# Mutating a minibinder against a NUDIX domain-containing protein

The target is a NUDIX domain-containing protein from Alphaproteobacteria.

Target sequence: MTLGARGIVENESGEVLLVRHTYTRGLYLPGGGVERGETVMQALIRELAEEAGVRPHSDPEMVGIYSNHRVFRNDHVVLFRIPAGGWRECETDCAGEISEALWVNPLFPPGDATPGTKRRLAEVFAGGPNDGHW

Starting binder sequence: NKKKKNRHMSKFQLKQLKKLNKLAEEVIDEYGLDVDPENVDAALHFIGKQAAKEGADSVKEMKKVVKRSLKEYDFADTVVEAIKLVLKKFN

The two are predicted to dock like this:
């Protein structure tokens, strides 16, 4: 069984942060896999700093857990929310893996936001469905 | 680079992952595969991290990492199908 952690980082304008990787298309919520010896929260905090340059002041709020079995059997993603004013900027450490970071309106995400990104933003901000899948 | 401690892909590995992702889009379209490209990209990203841990520095080594990862990890069947087709085109 494997776990991933992803975060919805909000700013004072009500926008959320998405990232684009250099090696693929699409905009993603920042995050990644939980490594051996990490808690889910530790993995989220590490990935937010590395990919997004975001360091939360306190523990992020858990939103939910979603099956990711369409990629890995028995894989799950834990989604967190980091409200505006609950974080500060820091230096990224992504070794050229991130080509851009964008603040977007979560009600109207860019067309190239991934389907998983769109589903989660719709659920959290627009009352969209949650069928238990990422 | 040994200071990266296998966390990040090298410039060569990132270039190969970009090629693999582009091939994935092509094979999904060509064969009408019933798989979300996002899911194949996520699997290829994971495989790229394995390549970083092993220090793969040639196409031949990248292919070996991909093939081994498909056997070692429990990827969804639709993702495995797509990546096997990608391997046939990857040079």
């Amino acid at each position: 069984m494997t776990l991933g952690a992803r975060g919805i980082v909000e700013n004072e304008s009500g926008e959320v942060l998405l990232v684009r990787h250099t090696y693929t298309r699409g905009l993603y919520l920042p995050g990644g896999g939980v490594e051996r010896g990490e808690t889910v929260m530790q993995a989220l905090i590490r990935e937010l700093a590395e990919e997004a340059g975001v360091r939360p002041h306190s523990d992020p709020e858990m939103v939910g857990i979603y099956s990711n079995h369409r990629v890995f059997r028995n894989d799950h993603v834990v989604l967190f929310r980091i409200p505006a004013g609950g974080w500060r900027e820091c230096e990224t450490d992504c070794a050229g893996e991130i080509s851009e970071a964008l603040w977007v309106n979560p009600l109207f995400p860019p067309g190239d936001a991934t389907p998983g990104t769109k589903r989660r933003l719709a659920e959290v901000f627009a009352g969209g469905p949650n069928d238990g899948h990422w | 680079n040994k200071k990266k401690k296998n966390r990040h892909m090298s410039k060569f590995q990132l270039k190969q992952l970009k090629k693999l992702n582009k091939l994935a889009e092509e094979v999904i379209d060509e064969y009408g595969l019933d798989v979300d490209p996002e899911n194949v990209d996520a699997a290829l990203h994971f495989i790229g991290k394995q390549a970083a841990k092993e220090g793969a520095d040639s196409v031949k080594e990248m292919k070996k990492v991909v093939k081994r990862s498909l056997k070692e990890y429990d990827f969804a069947d639709t993702v495995v199908e797509a990546i096997k087709l990608v391997l046939k085109k990857f040079n």

All structures and binding effects here are computed estimates, untested by experiment.

## Binder helix 2 and the loops

Trial 1. What does H45E do in helix 2?

Prediction: It is expected to enhance affinity, and this variant becomes the working design. Like histidine, the glutamate hydrogen-bonds to and rests against the target's Tyr23, so the contacts leave the gain unexplained.

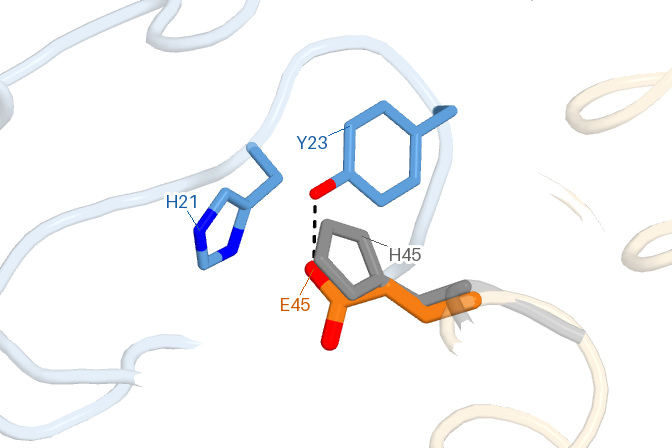
H45E beside target His21 and Tyr23, with the old side chain gray, the new orange and target residues blue. The close-ups each come from a single predicted structure, whose polar contacts are dashed; only those that persist from model to model count as bonds in the text.

Trial 2. How does the loop mutation S10N fare?

Prediction: It is predicted to be harmless but is not kept. Neither small polar side chain makes steady contact with the target.

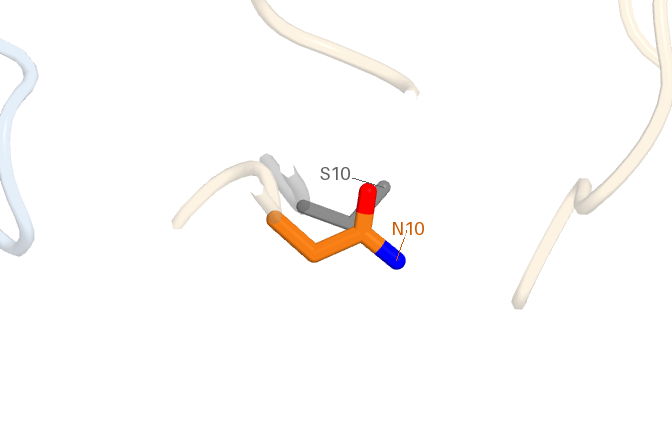
S10N, with no target residue close enough to draw.

Trial 3. What follows from R7Q + A43V + F46M?

Prediction: Predicted binding is far weaker, and no reliable pose emerges. In the working design, the binder's loop residue Arg7 forms salt bridges with target Glu35 and Glu50, which neutral glutamine cannot do. In helix 2, Ala43 grazes target Val71 and Phe46 lies against target Phe72. Any of the three mutations could be responsible.

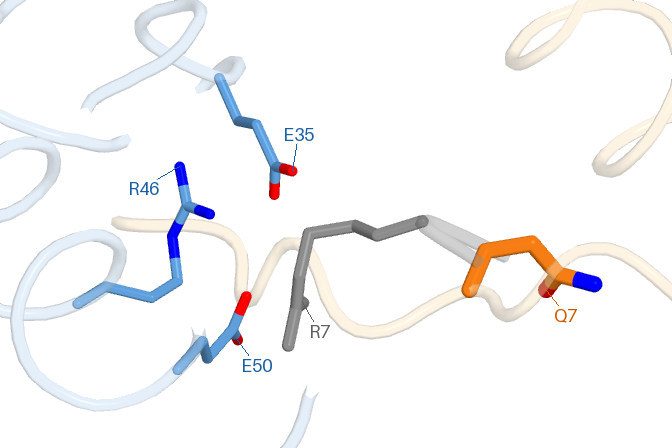
R7Q laid onto the working design's pose, with target Glu35, Arg46 and Glu50.

Trial 4. What about E38N + N39V + F46W, all in helix 2?

Prediction: The set is predicted to be damaging. The binder's Glu38 hydrogen-bonds to target Thr114 and the Gly116 backbone, whereas the shorter asparagine only brushes the surface. Val39 retains contact with target Arg70 and Val71, and Trp46 with target Phe72. The lost hydrogen bonds are a plausible cause.

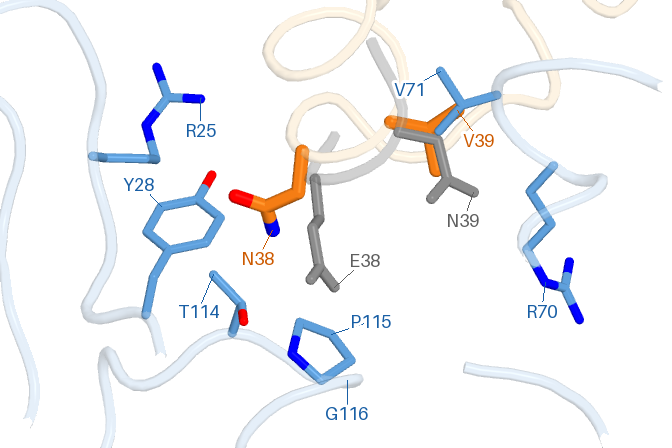
E38N + N39V near target Arg70, Val71, Thr114, Pro115 and Gly116.

Trial 5. Does A52S in helix 2 matter?

Prediction: It is predicted to be tolerated, without displacing the working design. Serine adds a hydroxyl, but neither residue steadily touches the target.

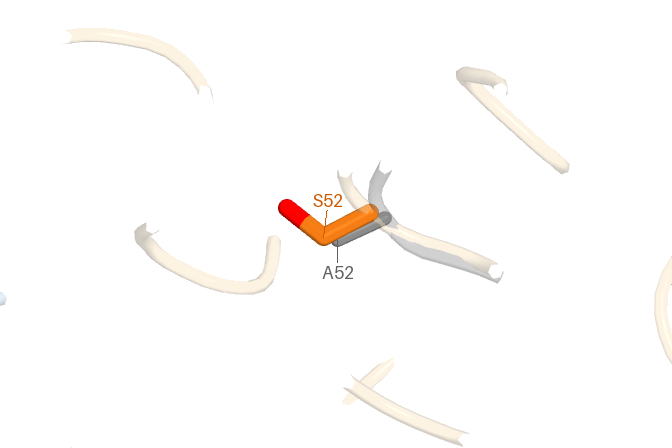
A52S, with no target residue within drawing range.

Trial 6. And K53L, one position along?

Prediction: Predicted binding stays about the same, so lysine remains. The mutation removes a positive charge where neither side chain has a lasting target partner.

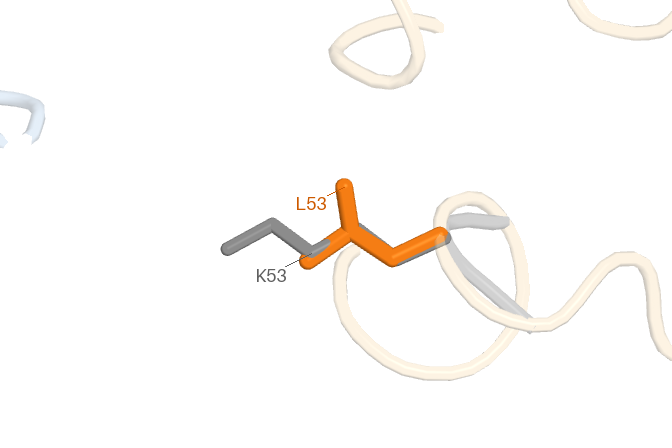
K53L, shown without any nearby target residue.

Trial 7. How does A43Y + E45D + D74K compare?

Prediction: It is expected to reduce affinity. In helix 2, Tyr43 still only skims target Val71, and Asp45 preserves the hydrogen bond to target Tyr23. Reversing the charge at loop position 74 removes a salt bridge to target Arg73, and the binder's Lys49 loses one to target Glu97. These losses may contribute, though no mutation is isolated.

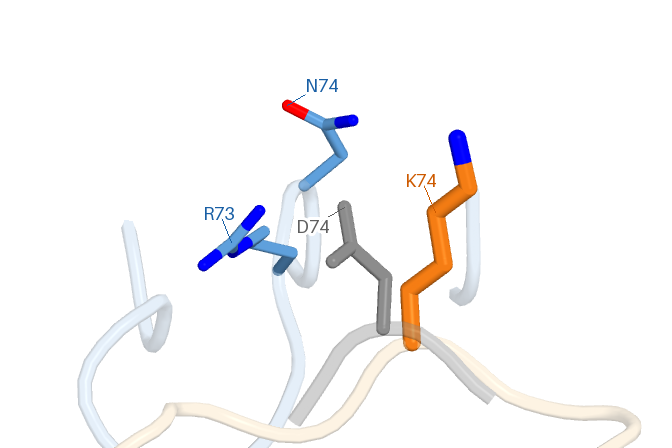
D74K beside target Arg73 and Asn74.

Trial 8. What does S69A do in helix 3?

Prediction: It is predicted to be neutral and is set aside. Alanine generally suits helices, but neither residue engages the target here.

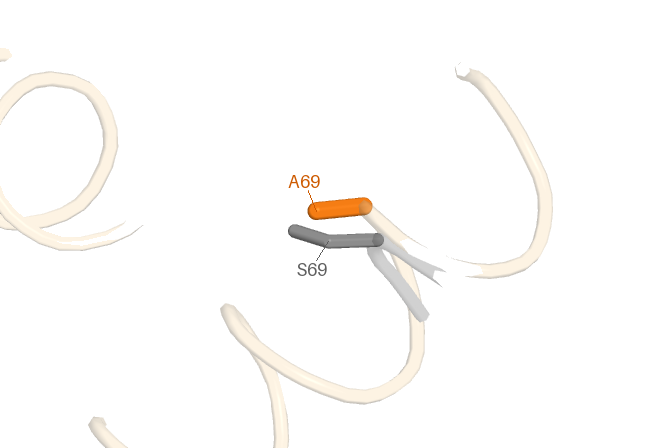
S69A, with no target residue near enough to show.

## The binder surface around the target's Tyr23

Trial 9. What happens with S10N + Q13L + D41V + A52S?

Prediction: The combination is predicted to be advantageous and becomes the working design. The pose shifts: binder Ser52 meets target Tyr23, binder Leu14 and Glu45 settle against target Thr24, and binder Glu38 gains a salt bridge to target Arg119. Val41, in helix 2, gives up aspartate's hydrogen bond to target Thr24, while Asn10 and helix 1's Leu13 make no steady contact. The new seating may explain the gain, but no single mutation can claim it.

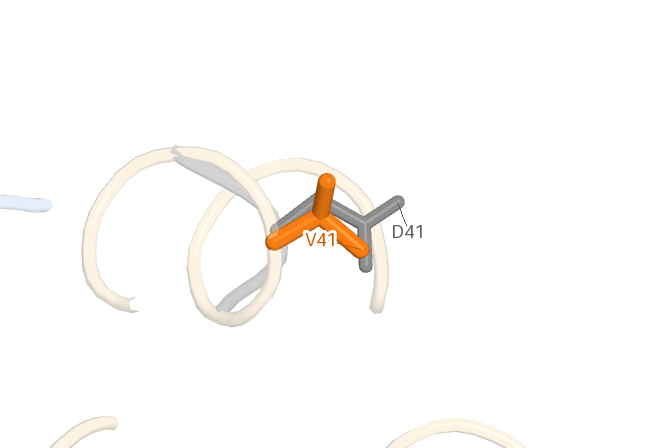
D41V, with the old binder laid onto the new pose and no target residue close enough to draw.

Trial 10. What is the effect of E45N + Y73F + D77E + V79R?

Prediction: It is predicted to be very harmful, and the binder cannot be placed with confidence. Previously, binder Glu45 hydrogen-bonds to target Tyr28, and Asp77 in helix 4 pairs with target Arg73. The binder's loop residue Tyr73 and helix 4's Val79 touch the target only lightly. Shortening Glu45 or replacing a valine with bulky, charged arginine could be costly, but the effects cannot be separated.

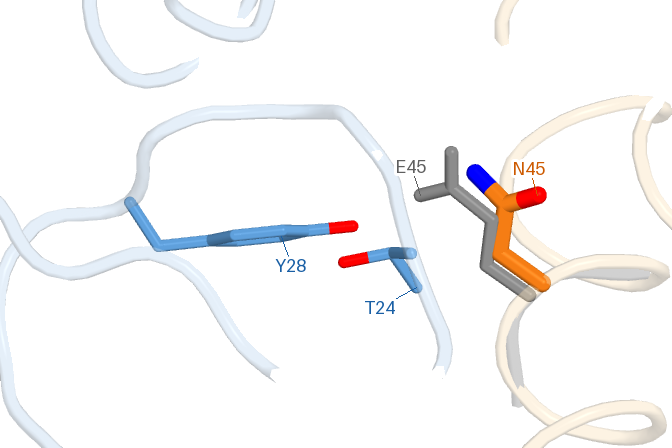
E45N laid onto the working design's pose, with target Thr24 and Tyr28.

Trial 11. Does F90Y, near the binder's C-terminus, make a difference?

Prediction: Little change in affinity is expected, and the working design stands. This loop position has no steady target contact with either aromatic ring.

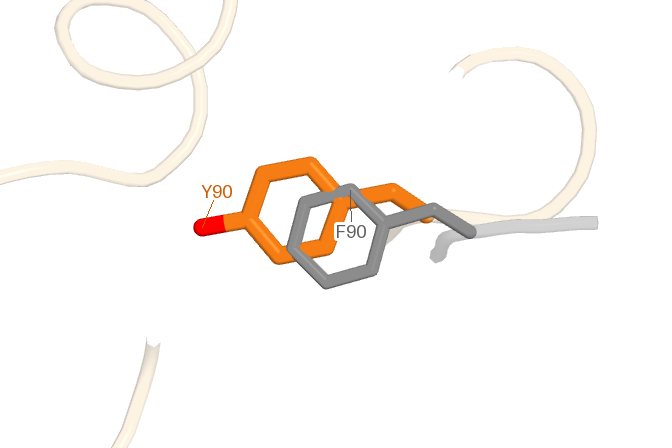
F90Y, with no target residue in range.

Trial 12. What about K53L + S69A + F90Y together?

Prediction: Predicted binding is stronger, making this the working design, although each mutation was neutral alone. None steadily contacts the target, so the effect is presumably indirect. In a shifted pose, binder Met9 reaches target Arg20, binder Asn10 forms a backbone hydrogen bond with target Thr22, and binder Leu17 leans on target Tyr23.

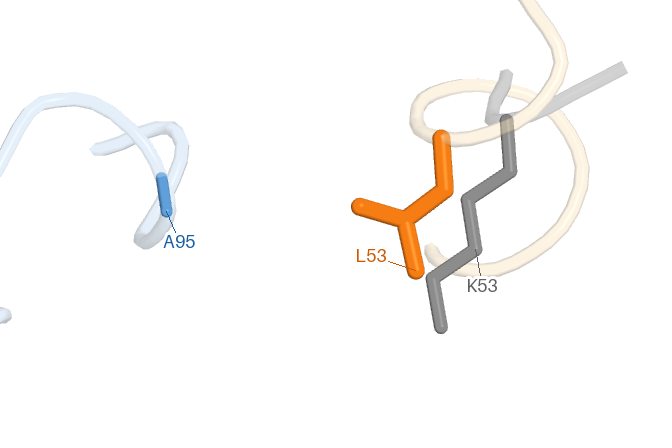
K53L with target Ala95.

Trial 13. How does L13Q + L14I + E38Y + S52V fare?

Prediction: It is expected to reduce affinity sharply. The binder adopts a different pose, with positions 13 and 52 no longer touching target Tyr23. Ile14 keeps that contact but loses target Thr24, and uncharged Tyr38 forfeits the salt bridge to target Arg119. Both packing and charge pairing may be involved.

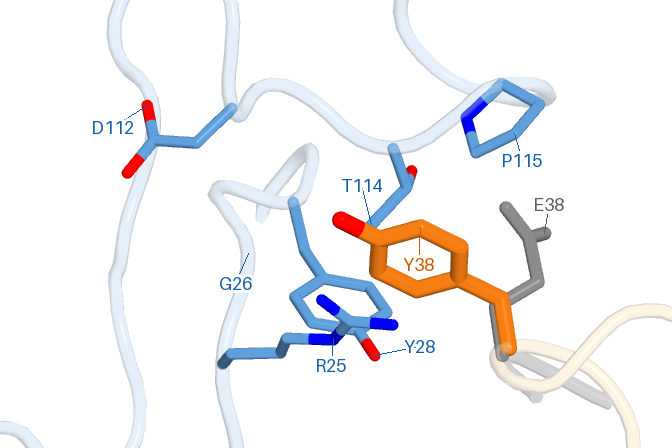
E38Y near target Arg25, Tyr28, Thr114 and Pro115, with the old binder laid onto the new pose.

Trial 14. What does L14M do in helix 1?

Prediction: It is predicted to be harmful. Methionine keeps leucine's contacts with target Tyr23 and Thr24 and extends to target Arg25. However, binder Met9 loses target Arg20 and Thr22, and binder Leu17 leaves target Tyr23. The longer, more flexible side chain seems to unsettle its neighbours.

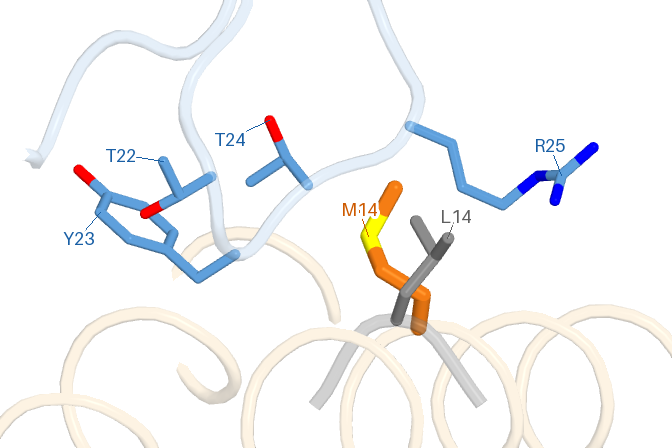
L14M beside target Thr22, Tyr23, Thr24 and Arg25.

## Binder residues facing the target's Tyr23, Val71 and Phe72

Trial 15. What comes of the loop mutation F75A?

Prediction: It is predicted to be tolerated but is not carried forward. In a different pose, alanine still touches target Phe72 and adds a backbone hydrogen bond to target Arg73, perhaps compensating for the missing ring.

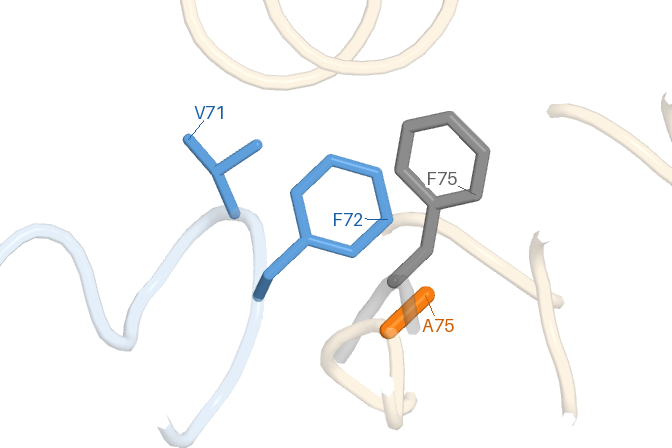
F75A with target Val71 and Phe72.

Trial 16. How about L17Q in helix 1?

Prediction: Predicted binding is essentially unchanged, and leucine stays. Polar glutamine only brushes target Tyr23, where leucine sits against the ring, suggesting that this contact is dispensable.

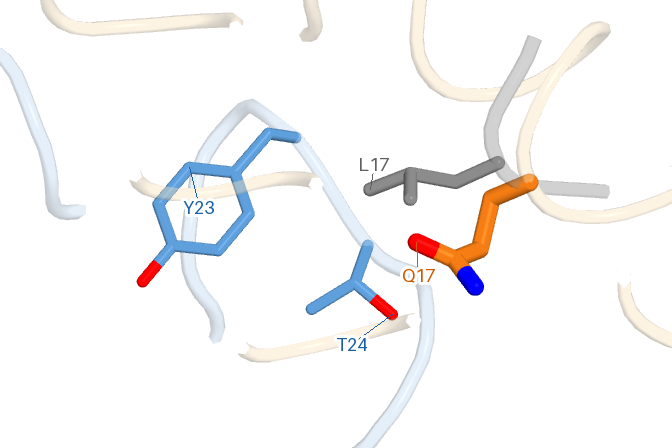
L17Q near target Tyr23 and Thr24.

Trial 17. What does A43V do on its own?

Prediction: It is predicted to be severely damaging. Valine makes fuller contact with target Val71 than alanine does, yet binder Met9 loses target Arg20 and Thr22, and binder Leu13 loses target Tyr23. Extra bulk in helix 2 may disturb the binder's seating, which also fits trials 3 and 7, where this position grew.

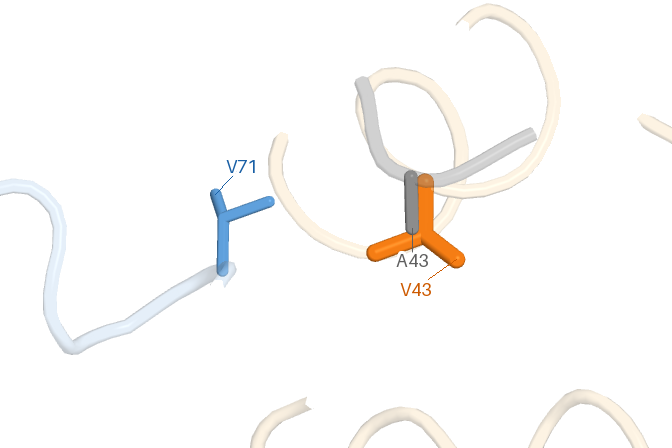
A43V next to target Val71.

Trial 18. What results from L13Q + A42S + S52A?

Prediction: Predicted binding is much weaker. Positions 13 and 52 both leave target Tyr23, while Ser42 in helix 2 holds alanine's contact with target Val71 but brings a hydroxyl to that nonpolar side chain. The pose shifts, separating binder Met9 and Asn10 from target Thr22. As in trial 13, lost packing around the target's tyrosine may matter.

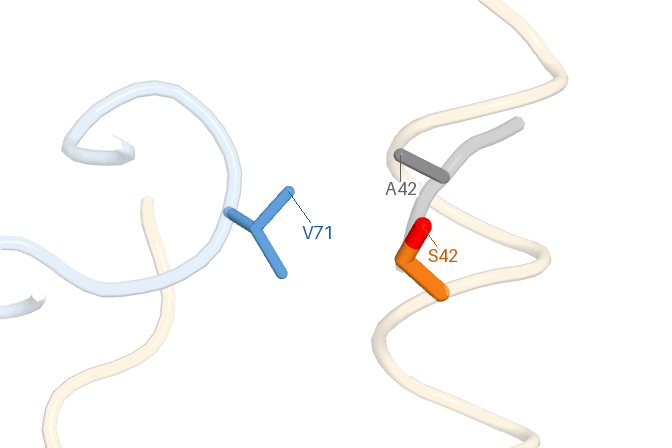
A42S next to target Val71.

Trial 19. How does E38S + N39K + A76V compare?

Prediction: A large drop in affinity is expected. Short, neutral Ser38 loses target Pro115 and Arg119. Lys39 loses target Val71 and lies against the like-charged target Arg70. In the loop, Val76 keeps the backbone hydrogen bond to target Val71, but the pose shifts and binder Met9 and Asn10 again leave target Thr22. The blame cannot be divided.

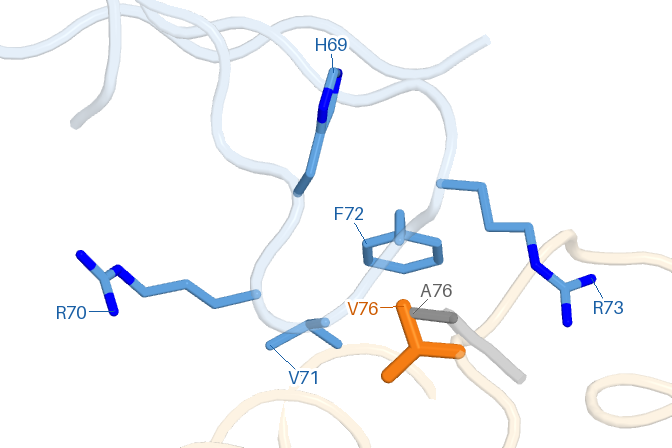
A76V with target Arg70, Val71, Phe72 and Arg73.

## The whole interface

The best design comes from trial 12 and carries S10N + Q13L + D41V + H45E + A52S + K53L + S69A + F90Y. Its modeled interface is confident, and its predicted binding is far stronger than the starting binder's.

Final binder sequence: NKKKKNRHMNKFLLKQLKKLNKLAEEVIDEYGLDVDPENVVAALEFIGKQASLEGADSVKEMKKVVKRALKEYDFADTVVEAIKLVLKKYN

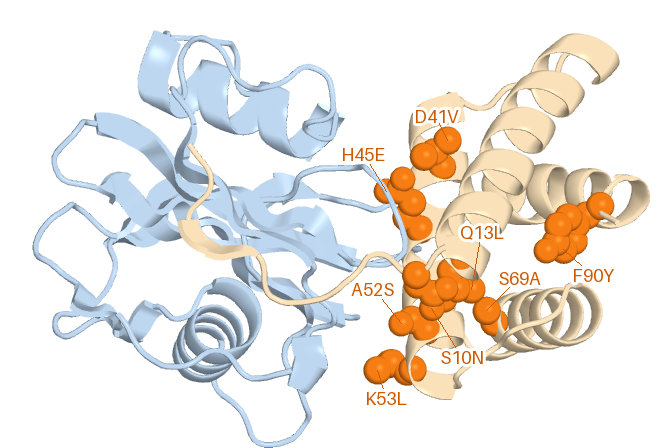
The final complex, with the target pale blue, the binder pale orange and mutated side chains as orange spheres.

Around the target's Thr22, Tyr23 and Thr24, the predictions favor nonpolar binder residues Met9, Leu13 and Leu14, a small Ser52, and a backbone hydrogen bond from Asn10. They prefer glutamate to histidine at binder position 45, which finally hydrogen-bonds to target Thr24 and Tyr28.

Against the target's Val71 and Phe72, the favored design places small alanines at binder positions 42, 43 and 76, neutral Asn39 and aromatic Phe46. Acidic side chains meet the target's arginines: binder Glu38 pairs with Arg119, and binder Asp74 and Asp77 with Arg73. Binder positions 17 and 75 appear more forgiving.

The predictions argue most clearly against valine at binder position 43 and methionine at 14, which each gain a local contact while others are lost. Removing the acidic charges or stripping the packing from target Tyr23 also looks unfavorable, though that evidence comes from combined mutations.